Researcher: A tryptophan sits among the helices of this site on a DUF309 domain-containing protein from Cyanophyceae. The binder is a nanobody, and both chains are numbered sequentially.

The target is: MPSSSFWQGVTQFNQQQFYDCHDTFEELWMEAPIYDRAFYQGLLQIAVGCYHLSNSNWRGAVILLGEGMGRLEKYEPFYYQVNVSQLLDESNQLLDQLKEIGEEEIINWVEHFQATSLPKIVTVKEENNDS

The starting nanobody is: QVQLQESGGGLVQPGGSLRLSCAASGSDIDLLDVGWYRQAPGKQREPVAISLSEDFSMYAEPVKGRFTISRDNAQNKVYLQMNSLKPEDTAVYYCWLYDFNEDEESWGQGTQVTVSS

Computed backbone of the complex, before any changes:
């Protein structure tokens, strides 16, 4: 089961506290077993991609969203109770929109962008454990 | 085959600075994760700083604000600027590359950094 720090990072991501989310997932990466590092890195890069978008940094957003999505692909459909496929689908929709508008239109696009269109980390339903 | 050669280590007084360099051959670092690990005597090798792109790097908590990783993709080199050095930074520092698509790691031979008066 993922640590309490992981769920803190998920909460920060979903509250769009991307700077704090970056710090939380970075610490998790540093201590993770090798096979989990790409999972935390993927989540972290999507978060930083969204951070760049909020600062009208088109190149940073496109690069980090794409890299983070690539890291997460091997964890589909879900991993550590995260619906990875849904996160990838939502991140891909955002990336496609960014690529369609291009760098020249980013400032105007961000001014009309709805935060509800940002990706969310959605969890799968947990089974109850009788104790 | 990827080969890594570190340089720039040495003996430095507390509060001093060093700049580590890693020259890579046999692969293009532009497409790779690159970084630095360290191993102090009697301890496990631990990550210090990782560069995932020119614009994205990660740092271990004890070095944040003091160390800066950078890469020169054109010269195929990775750097670690180490400032405000402390005795606990004493370790062998290893250059590290990772190809996520091939799931392959590459390590340098290491360079000794000793922080002592």
């Amino acid at each position: 089961m993922p640590s309490s720090s992981f769920w803190q990072g998920v909460t920060q991501f979903n509250q769009q506290q991307f700077y704090d989310c970056h710090d939380t997932f970075e610490e998790l990466w540093m201590e993770a077993p090798i096979y989990d590092r790409a999972f935390y890195q993927g989540l972290l890069q999507i978060a930083v991609g969204c951070y760049h978008l909020s600062n009208s940094n088109w190149r940073g957003a496109v690069i980090l969203l794409g890299e983070g999505m690539g890291r997460l692909e091997k964890y589909e459909p879900f991993y550590y109770q995260v619906n990875v496929s849904q996160l990838l689908d939502e991140s891909n929709q955002l990336l496609d929109q960014l690529k369609e508008i291009g760098e020249e239109e980013i400032i105007n696009w961000v001014e009309h962008f709805q935060a509800t269109s940002l990706p969310k980390i959605v969890t799968v339903k947990e089974e109850n454990n009788d104790s | 085959q990827v080969q890594l050669q570190e340089s720039g280590g040495g003996l430095v007084q507390p509060g001093g600075s060093l700049r580590l360099s890693c020259a890579a051959s046999g692969s293009d670092i532009d497409l790779l994760d690159v970084g630095w690990y360290r191993q102090a005597p009697g301890k496990q090798r631990e990550p210090v700083a990782i560069s995932l792109s020119e614009d994205f790097s990660m740092y271990a908590e004890p070095v944040k604000g003091r160390f800066t990783i950078s890469r020169d993709n054109a010269q195929n080199k990775v750097y670690l600027q180490m400032n405000s050095l402390k005795p606990e930074d004493t370790a062998v520092y290893y250059c590290w590359l990772y190809d996520f698509n091939e799931d392959e790691e590459s390590w340098g031979q290491g360079t000794q950094v000793t922080v002592s008066s």

How do they meet?

Modeller: That tryptophan, the target's Trp29, lies against Ile50 and Met58 of the binder's CDR2 loop. CDR1, CDR3 and the framework also touch the target. Every structure and outcome here is a computational estimate, with no measurement behind it.

Researcher: Each round edits the best design so far, the parent. What about F56Y?

Modeller: The binder's Phe56 rests against the target's His22, Leu44, Gln45, Val48 and Leu64. With tyrosine the modelled interface improves, giving a new parent. Tyr56 keeps the leucine and valine contacts and hydrogen-bonds to target Glu26, although binder Tyr59 and Lys64 lose their links to that acid. A ring tipped with a hydroxyl seems to suit a greasy patch with a charged rim.

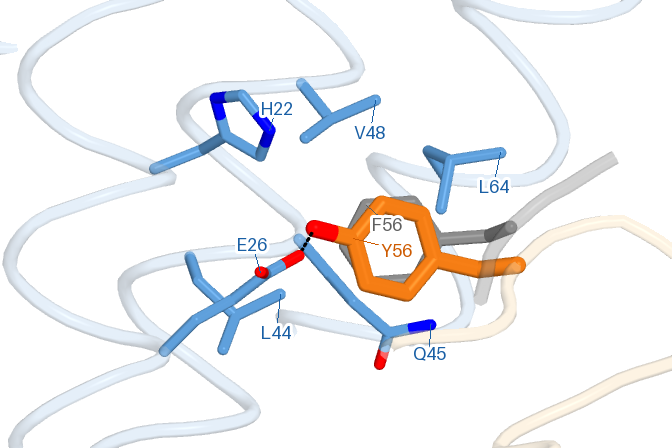
F56Y, with the old side chain gray, the new one orange, and target residues including Glu26, Leu44 and Leu64 blue. In every panel, a dashed line is a polar contact in that particular model; only those that persist from model to model count as bonds in the text.

Researcher: And L31P, D33N and F100P together?

Modeller: In CDR1, Leu31 has no stable contact and Asp33 pairs with target Arg71. In CDR3, Phe100 touches target Ala38, Arg71 and Lys74. The modelled interface improves, and all three edits carry forward. Pro31 grazes Arg71, Asn33 hydrogen-bonds to target Gln41, and Pro100 meets Arg71 and makes a backbone hydrogen bond with Lys74. Binder Tyr98 gains a bond to the backbone of target Ile34, and binder Asp103 a salt bridge to Lys74. CDR3 may settle better, but no single edit can take the credit.

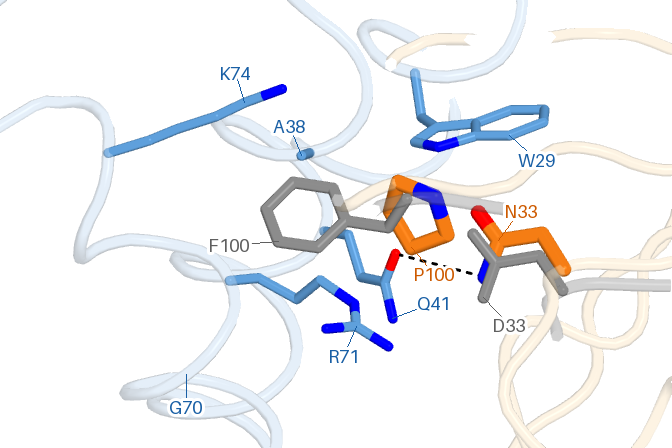
F100P and D33N near target Gln41, Arg71 and Lys74.

Researcher: What does S53R do?

Modeller: Ser53 in CDR2 hydrogen-bonds to target Glu67. The modelled interface deteriorates sharply, leaving no reliable placement for the nanobody. Arginine complements the acid's charge, but is probably too long for the space serine occupies.

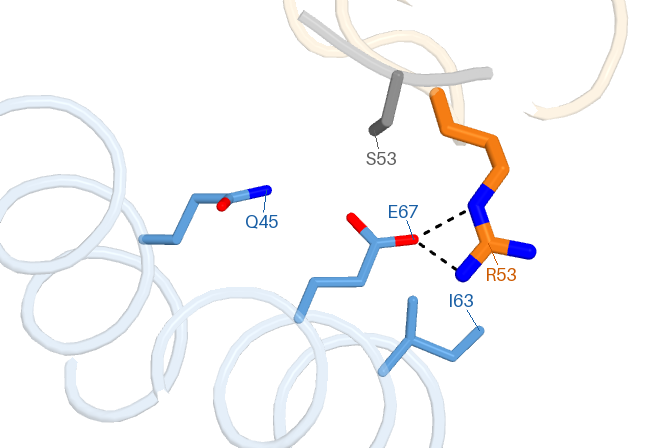
S53R beside target Gln45, Ile63 and Glu67.

Researcher: How about N33H, L52Y and Y56H?

Modeller: Asn33 bonds to target Gln41, Leu52 in CDR2 nestles against target Trp29, Gln41 and Leu44, and Tyr56 spans Glu26 and the greasy patch. Here the modelled interface deteriorates severely, and the binding arrangement becomes uncertain. Crowding at 52 or reduced hydrophobic cover at 56 could contribute.

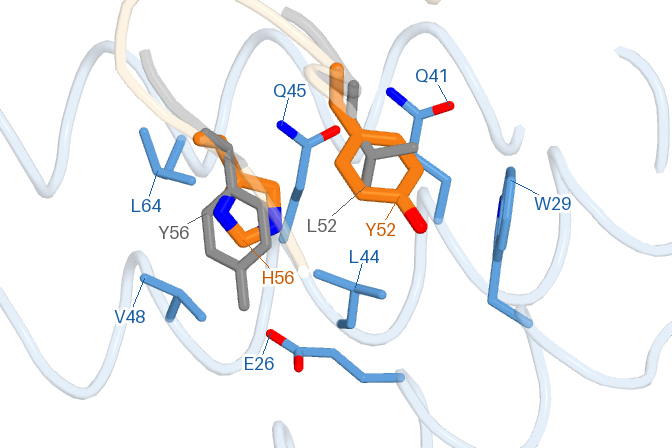
Y56H and L52Y, with the variant laid onto the parent's pose, near target Glu26, Trp29 and Leu44.

Researcher: What happens with L52I and S53F?

Modeller: These replace the leucine against target Trp29 and the serine bonded to target Glu67. The modelled interface deteriorates greatly, with no dependable pose. Phenylalanine cannot supply serine's hydroxyl, and isoleucine branches closer to the backbone than leucine, so either might spoil the fit.

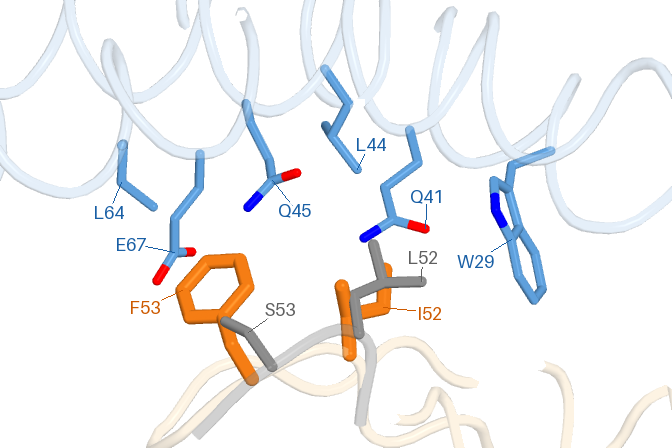
L52I and S53F near target Trp29, Gln41 and Glu67.

Researcher: And L32Y, in CDR1?

Modeller: Leu32 makes no lasting contact with the target. The modelled interface is essentially unchanged, so the parent stays. Tyrosine finds no partner either, which probably explains the indifference.

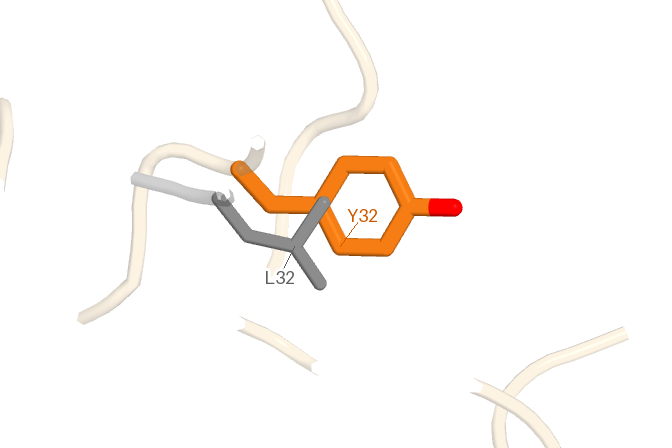
L32Y, with no target residue close enough to draw.

Researcher: What comes of M58W?

Modeller: The binder's Met58 lies across target Glu26, Trp29 and Met30. Tryptophan makes the modelled interface deteriorate steeply, and no trustworthy pose emerges. Flexible methionine can presumably follow a surface that a broad, rigid ring cannot.

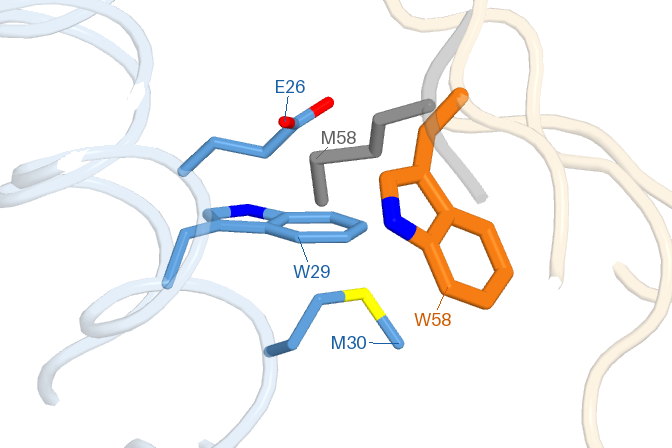
M58W beside target Glu26, Trp29 and Met30.

Researcher: How does Y56Q fare?

Modeller: Tyr56 bonds to target Glu26 and covers Leu44, Val48 and Leu64. The modelled interface deteriorates markedly. Glutamine still reaches both leucines, but loses Val48 and Glu26. A polar tip apparently cannot substitute for the ring's reach and surface.

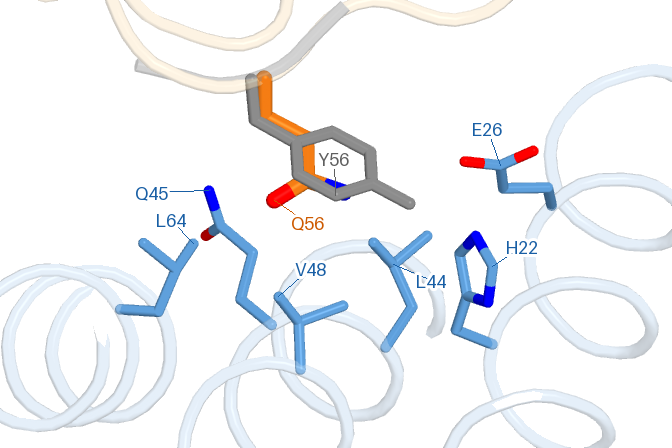
Y56Q among target Glu26, Leu44, Val48 and Leu64.

Researcher: What about P31E with P100W?

Modeller: Pro31 brushes target Arg71, while Pro100 leans on it and has a backbone bond with target Lys74. The modelled interface holds about level, and the parent is retained. Glu31 and Trp100 reproduce those contacts, suggesting that neither position strictly needs proline.

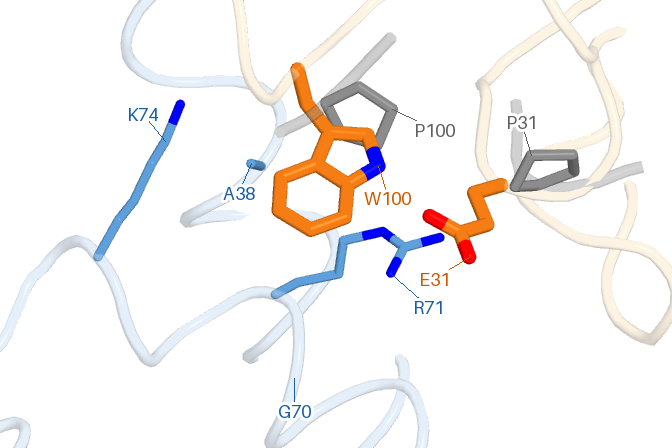
P100W and P31E near target Ala38, Arg71 and Lys74.

Researcher: And Y56F, P100F and D103E?

Modeller: Tyr56 bonds to target Glu26, Pro100 meets Arg71, and Asp103 in CDR3 touches target Tyr35 while pairing with Lys74. The modelled interface deteriorates heavily. Phe56 loses the Glu26 bond, Phe100 adds target Ala38, and Glu103 keeps its salt bridge but leaves Tyr35. A cost from the missing hydroxyl would agree with the first round, though the other edits may share the blame.

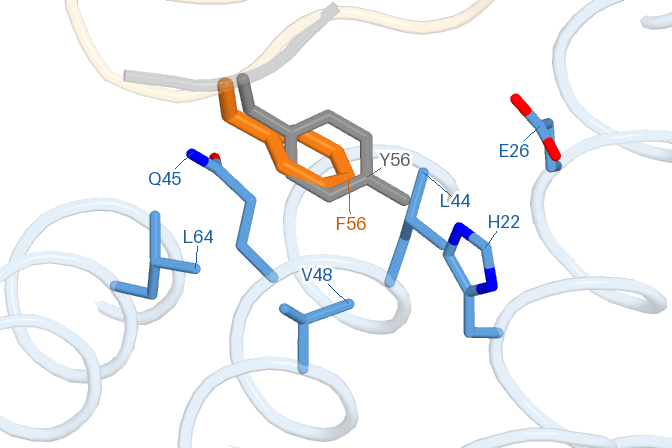
Y56F among target Glu26, Leu44, Gln45 and Val48.

Researcher: What do D28I and N101D bring?

Modeller: Asp28 in CDR1 has no regular partner on the target, and Asn101 in CDR3 only skims target Arg71. The modelled interface improves, and this becomes the parent. Ile28 remains unengaged, while Asp101 forms a salt bridge with Arg71. That pairing is the likeliest reason, although it is not tested alone. The gain comes despite binder Asp30 now lying near the like-charged target Glu67.

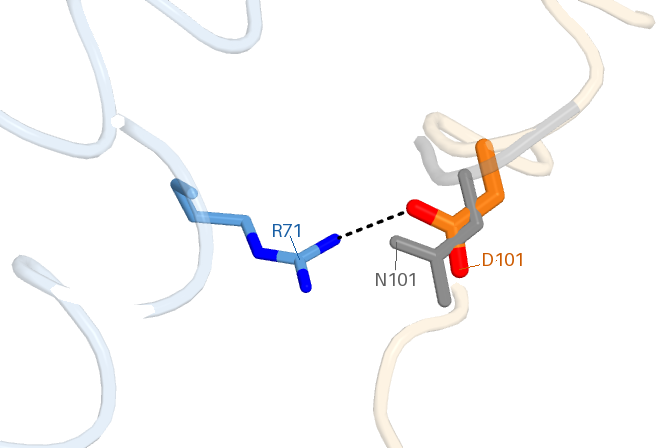
N101D beside target Arg71.

Researcher: How about D55V and E102P?

Modeller: Asp55 in CDR2 touches target Ile63 and sits near another acid, target Glu67. Glu102 in CDR3 has no persistent contact. There is little change in the modelled interface, and neither edit is kept. Val55 removes the charge opposition and reaches target Ile63 and Leu64, while Pro102 stays unengaged. Binder Leu52 loses target Leu44, however, so gains and losses may cancel.

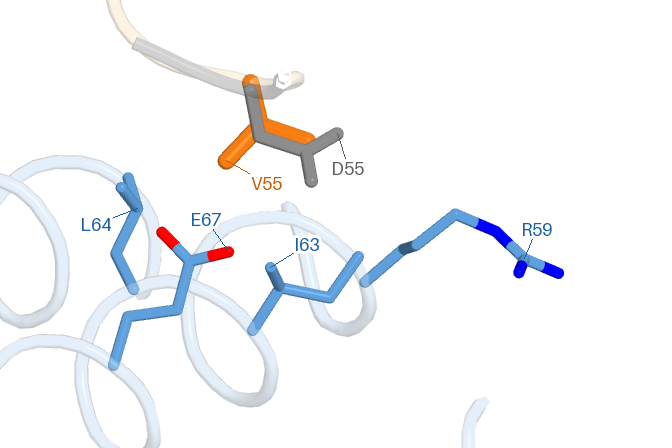
D55V near target Ile63, Leu64 and Glu67.

Researcher: What does Y59S do?

Modeller: Tyr59 in CDR2 makes only glancing contact with target Met30. The modelled interface stays much the same, and the parent stands. Serine grazes Met30 too, binder Lys64 regains its salt bridge to target Glu26, and Leu52 slips off Leu44. This ring seems dispensable.

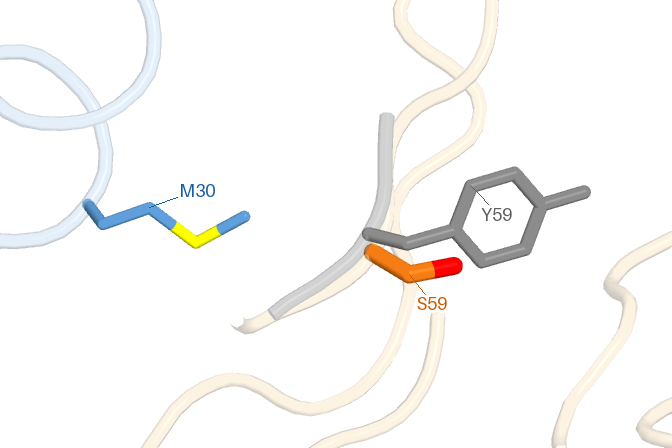
Y59S beside target Met30.

Researcher: And L52F with Y56T?

Modeller: Leu52 fits against target Trp29, Gln41 and Leu44, with a backbone bond to Gln41, and Tyr56 links Glu26 to the greasy patch. The modelled interface deteriorates drastically, and the nanobody has no clear placement. Phenylalanine may overfill one space while threonine underfills the other.

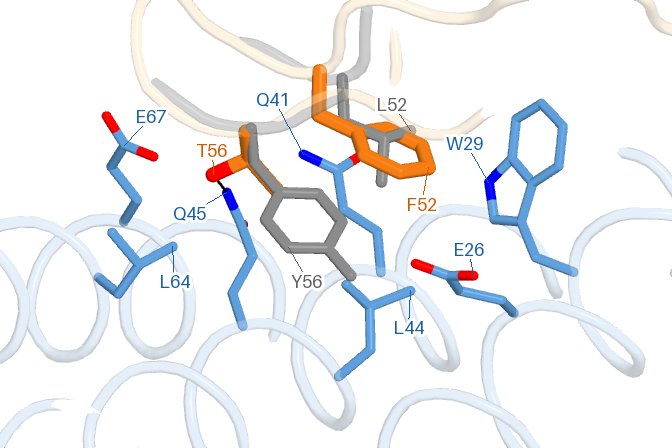
Y56T and L52F near target Glu26, Trp29, Gln41 and Leu44.

Researcher: What about L52Y, S53V and Y56F?

Modeller: The old residues engage target Trp29, Glu67 and Glu26 respectively. With all three replaced, the modelled interface deteriorates badly and yields no credible pose. Two hydrogen-bonding hydroxyls disappear as position 52 grows bulkier, and any of these changes could be responsible.

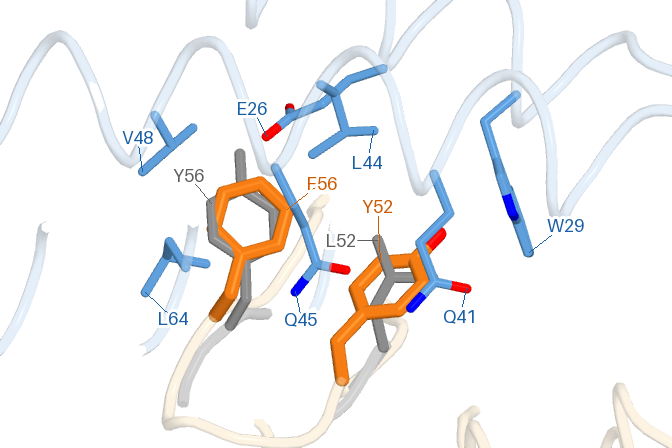
L52Y and Y56F, with the variant laid onto the parent's pose, near target Glu26, Trp29 and Leu44.

Researcher: How do Y56W and Y98F fare?

Modeller: Tyr56 bonds to target Glu26, and Tyr98 in CDR3 to the backbone of target Ile34. The modelled interface deteriorates by a wide margin. Trp56 retains the Glu26 bond and the greasy contacts, while Phe98 touches target Ile34 and Arg37 without the backbone bond. Binder Tyr37 also loses its bond to Arg37, and binder Asp55 leaves target Ile63. The lost hydrogen bonds may matter, but so may tryptophan's bulk.

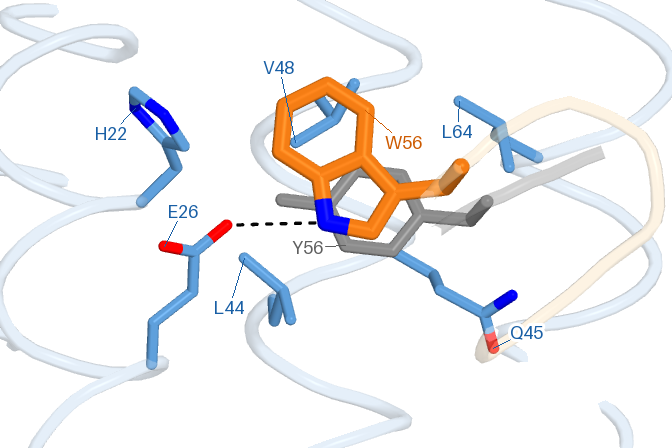
Y56W among target His22, Glu26, Leu44 and Leu64.

Researcher: And P31Q with I50S?

Modeller: Pro31 lightly touches target Arg71, and Ile50 rests on target Trp29. The modelled interface deteriorates, so the parent remains. Gln31 and Ser50 keep the same partners, and binder Tyr98 adds target Arg37, so the contacts alone do not explain it. Small, polar serine may simply cover the tryptophan less well.

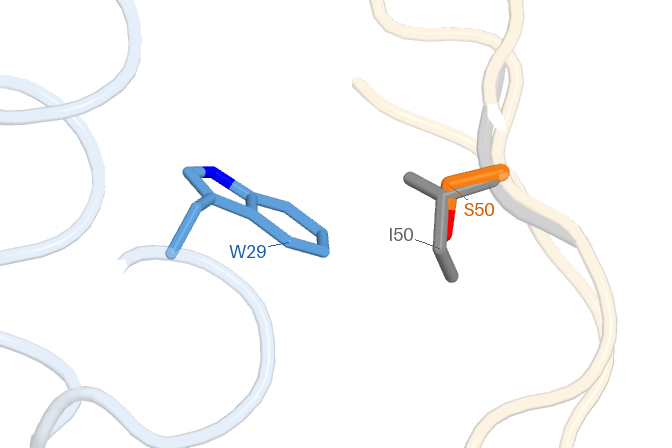
I50S beside target Trp29.

Researcher: Which design comes out best overall?

Modeller: The one carrying D28I, L31P, D33N, F56Y, F100P and N101D. Its modelled interface improves greatly on the start and is predicted with confidence.

Its sequence is: QVQLQESGGGLVQPGGSLRLSCAASGSIIDPLNVGWYRQAPGKQREPVAISLSEDYSMYAEPVKGRFTISRDNAQNKVYLQMNSLKPEDTAVYYCWLYDPDEDEESWGQGTQVTVSS

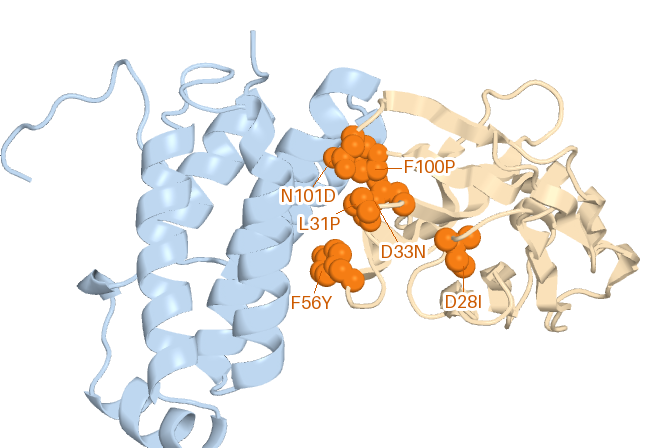
The whole final complex, with the target pale blue, the binder pale orange, and side chains that differ from the start as orange spheres.

Researcher: So what does this target want from a binder?

Modeller: The predictions favor a closely fitted CDR2. Tyrosine at 56 has the most direct support, covering the target's Leu44, Val48 and Leu64 while bonding to Glu26. Around target Trp29, they favor the binder's nonaromatic, hydrophobic Ile50, Leu52 and Met58, with Trp96 of CDR3 alongside. A small hydrogen-bonding residue, Ser53, suits target Glu67.

Around that core they favor polar partners: binder Asn33 for target Gln41, Tyr37 for Arg37, and Tyr98 for the Ile34 backbone. The CDR3 acids Asp101, Asp103 and Glu105 answer the target's Arg71, Lys74 and Arg37 respectively, though none of these pairings is tested alone. Binder positions 32 and 59 tolerate the edits tried, as do 31 with 100 and 55 with 102.

The predictions disfavor bulky replacements at 53 or 58 and giving up tyrosine at 56. Replacing Leu52, shrinking Ile50 and removing the hydroxyl of Tyr98 also look risky, although that evidence comes only from combined edits.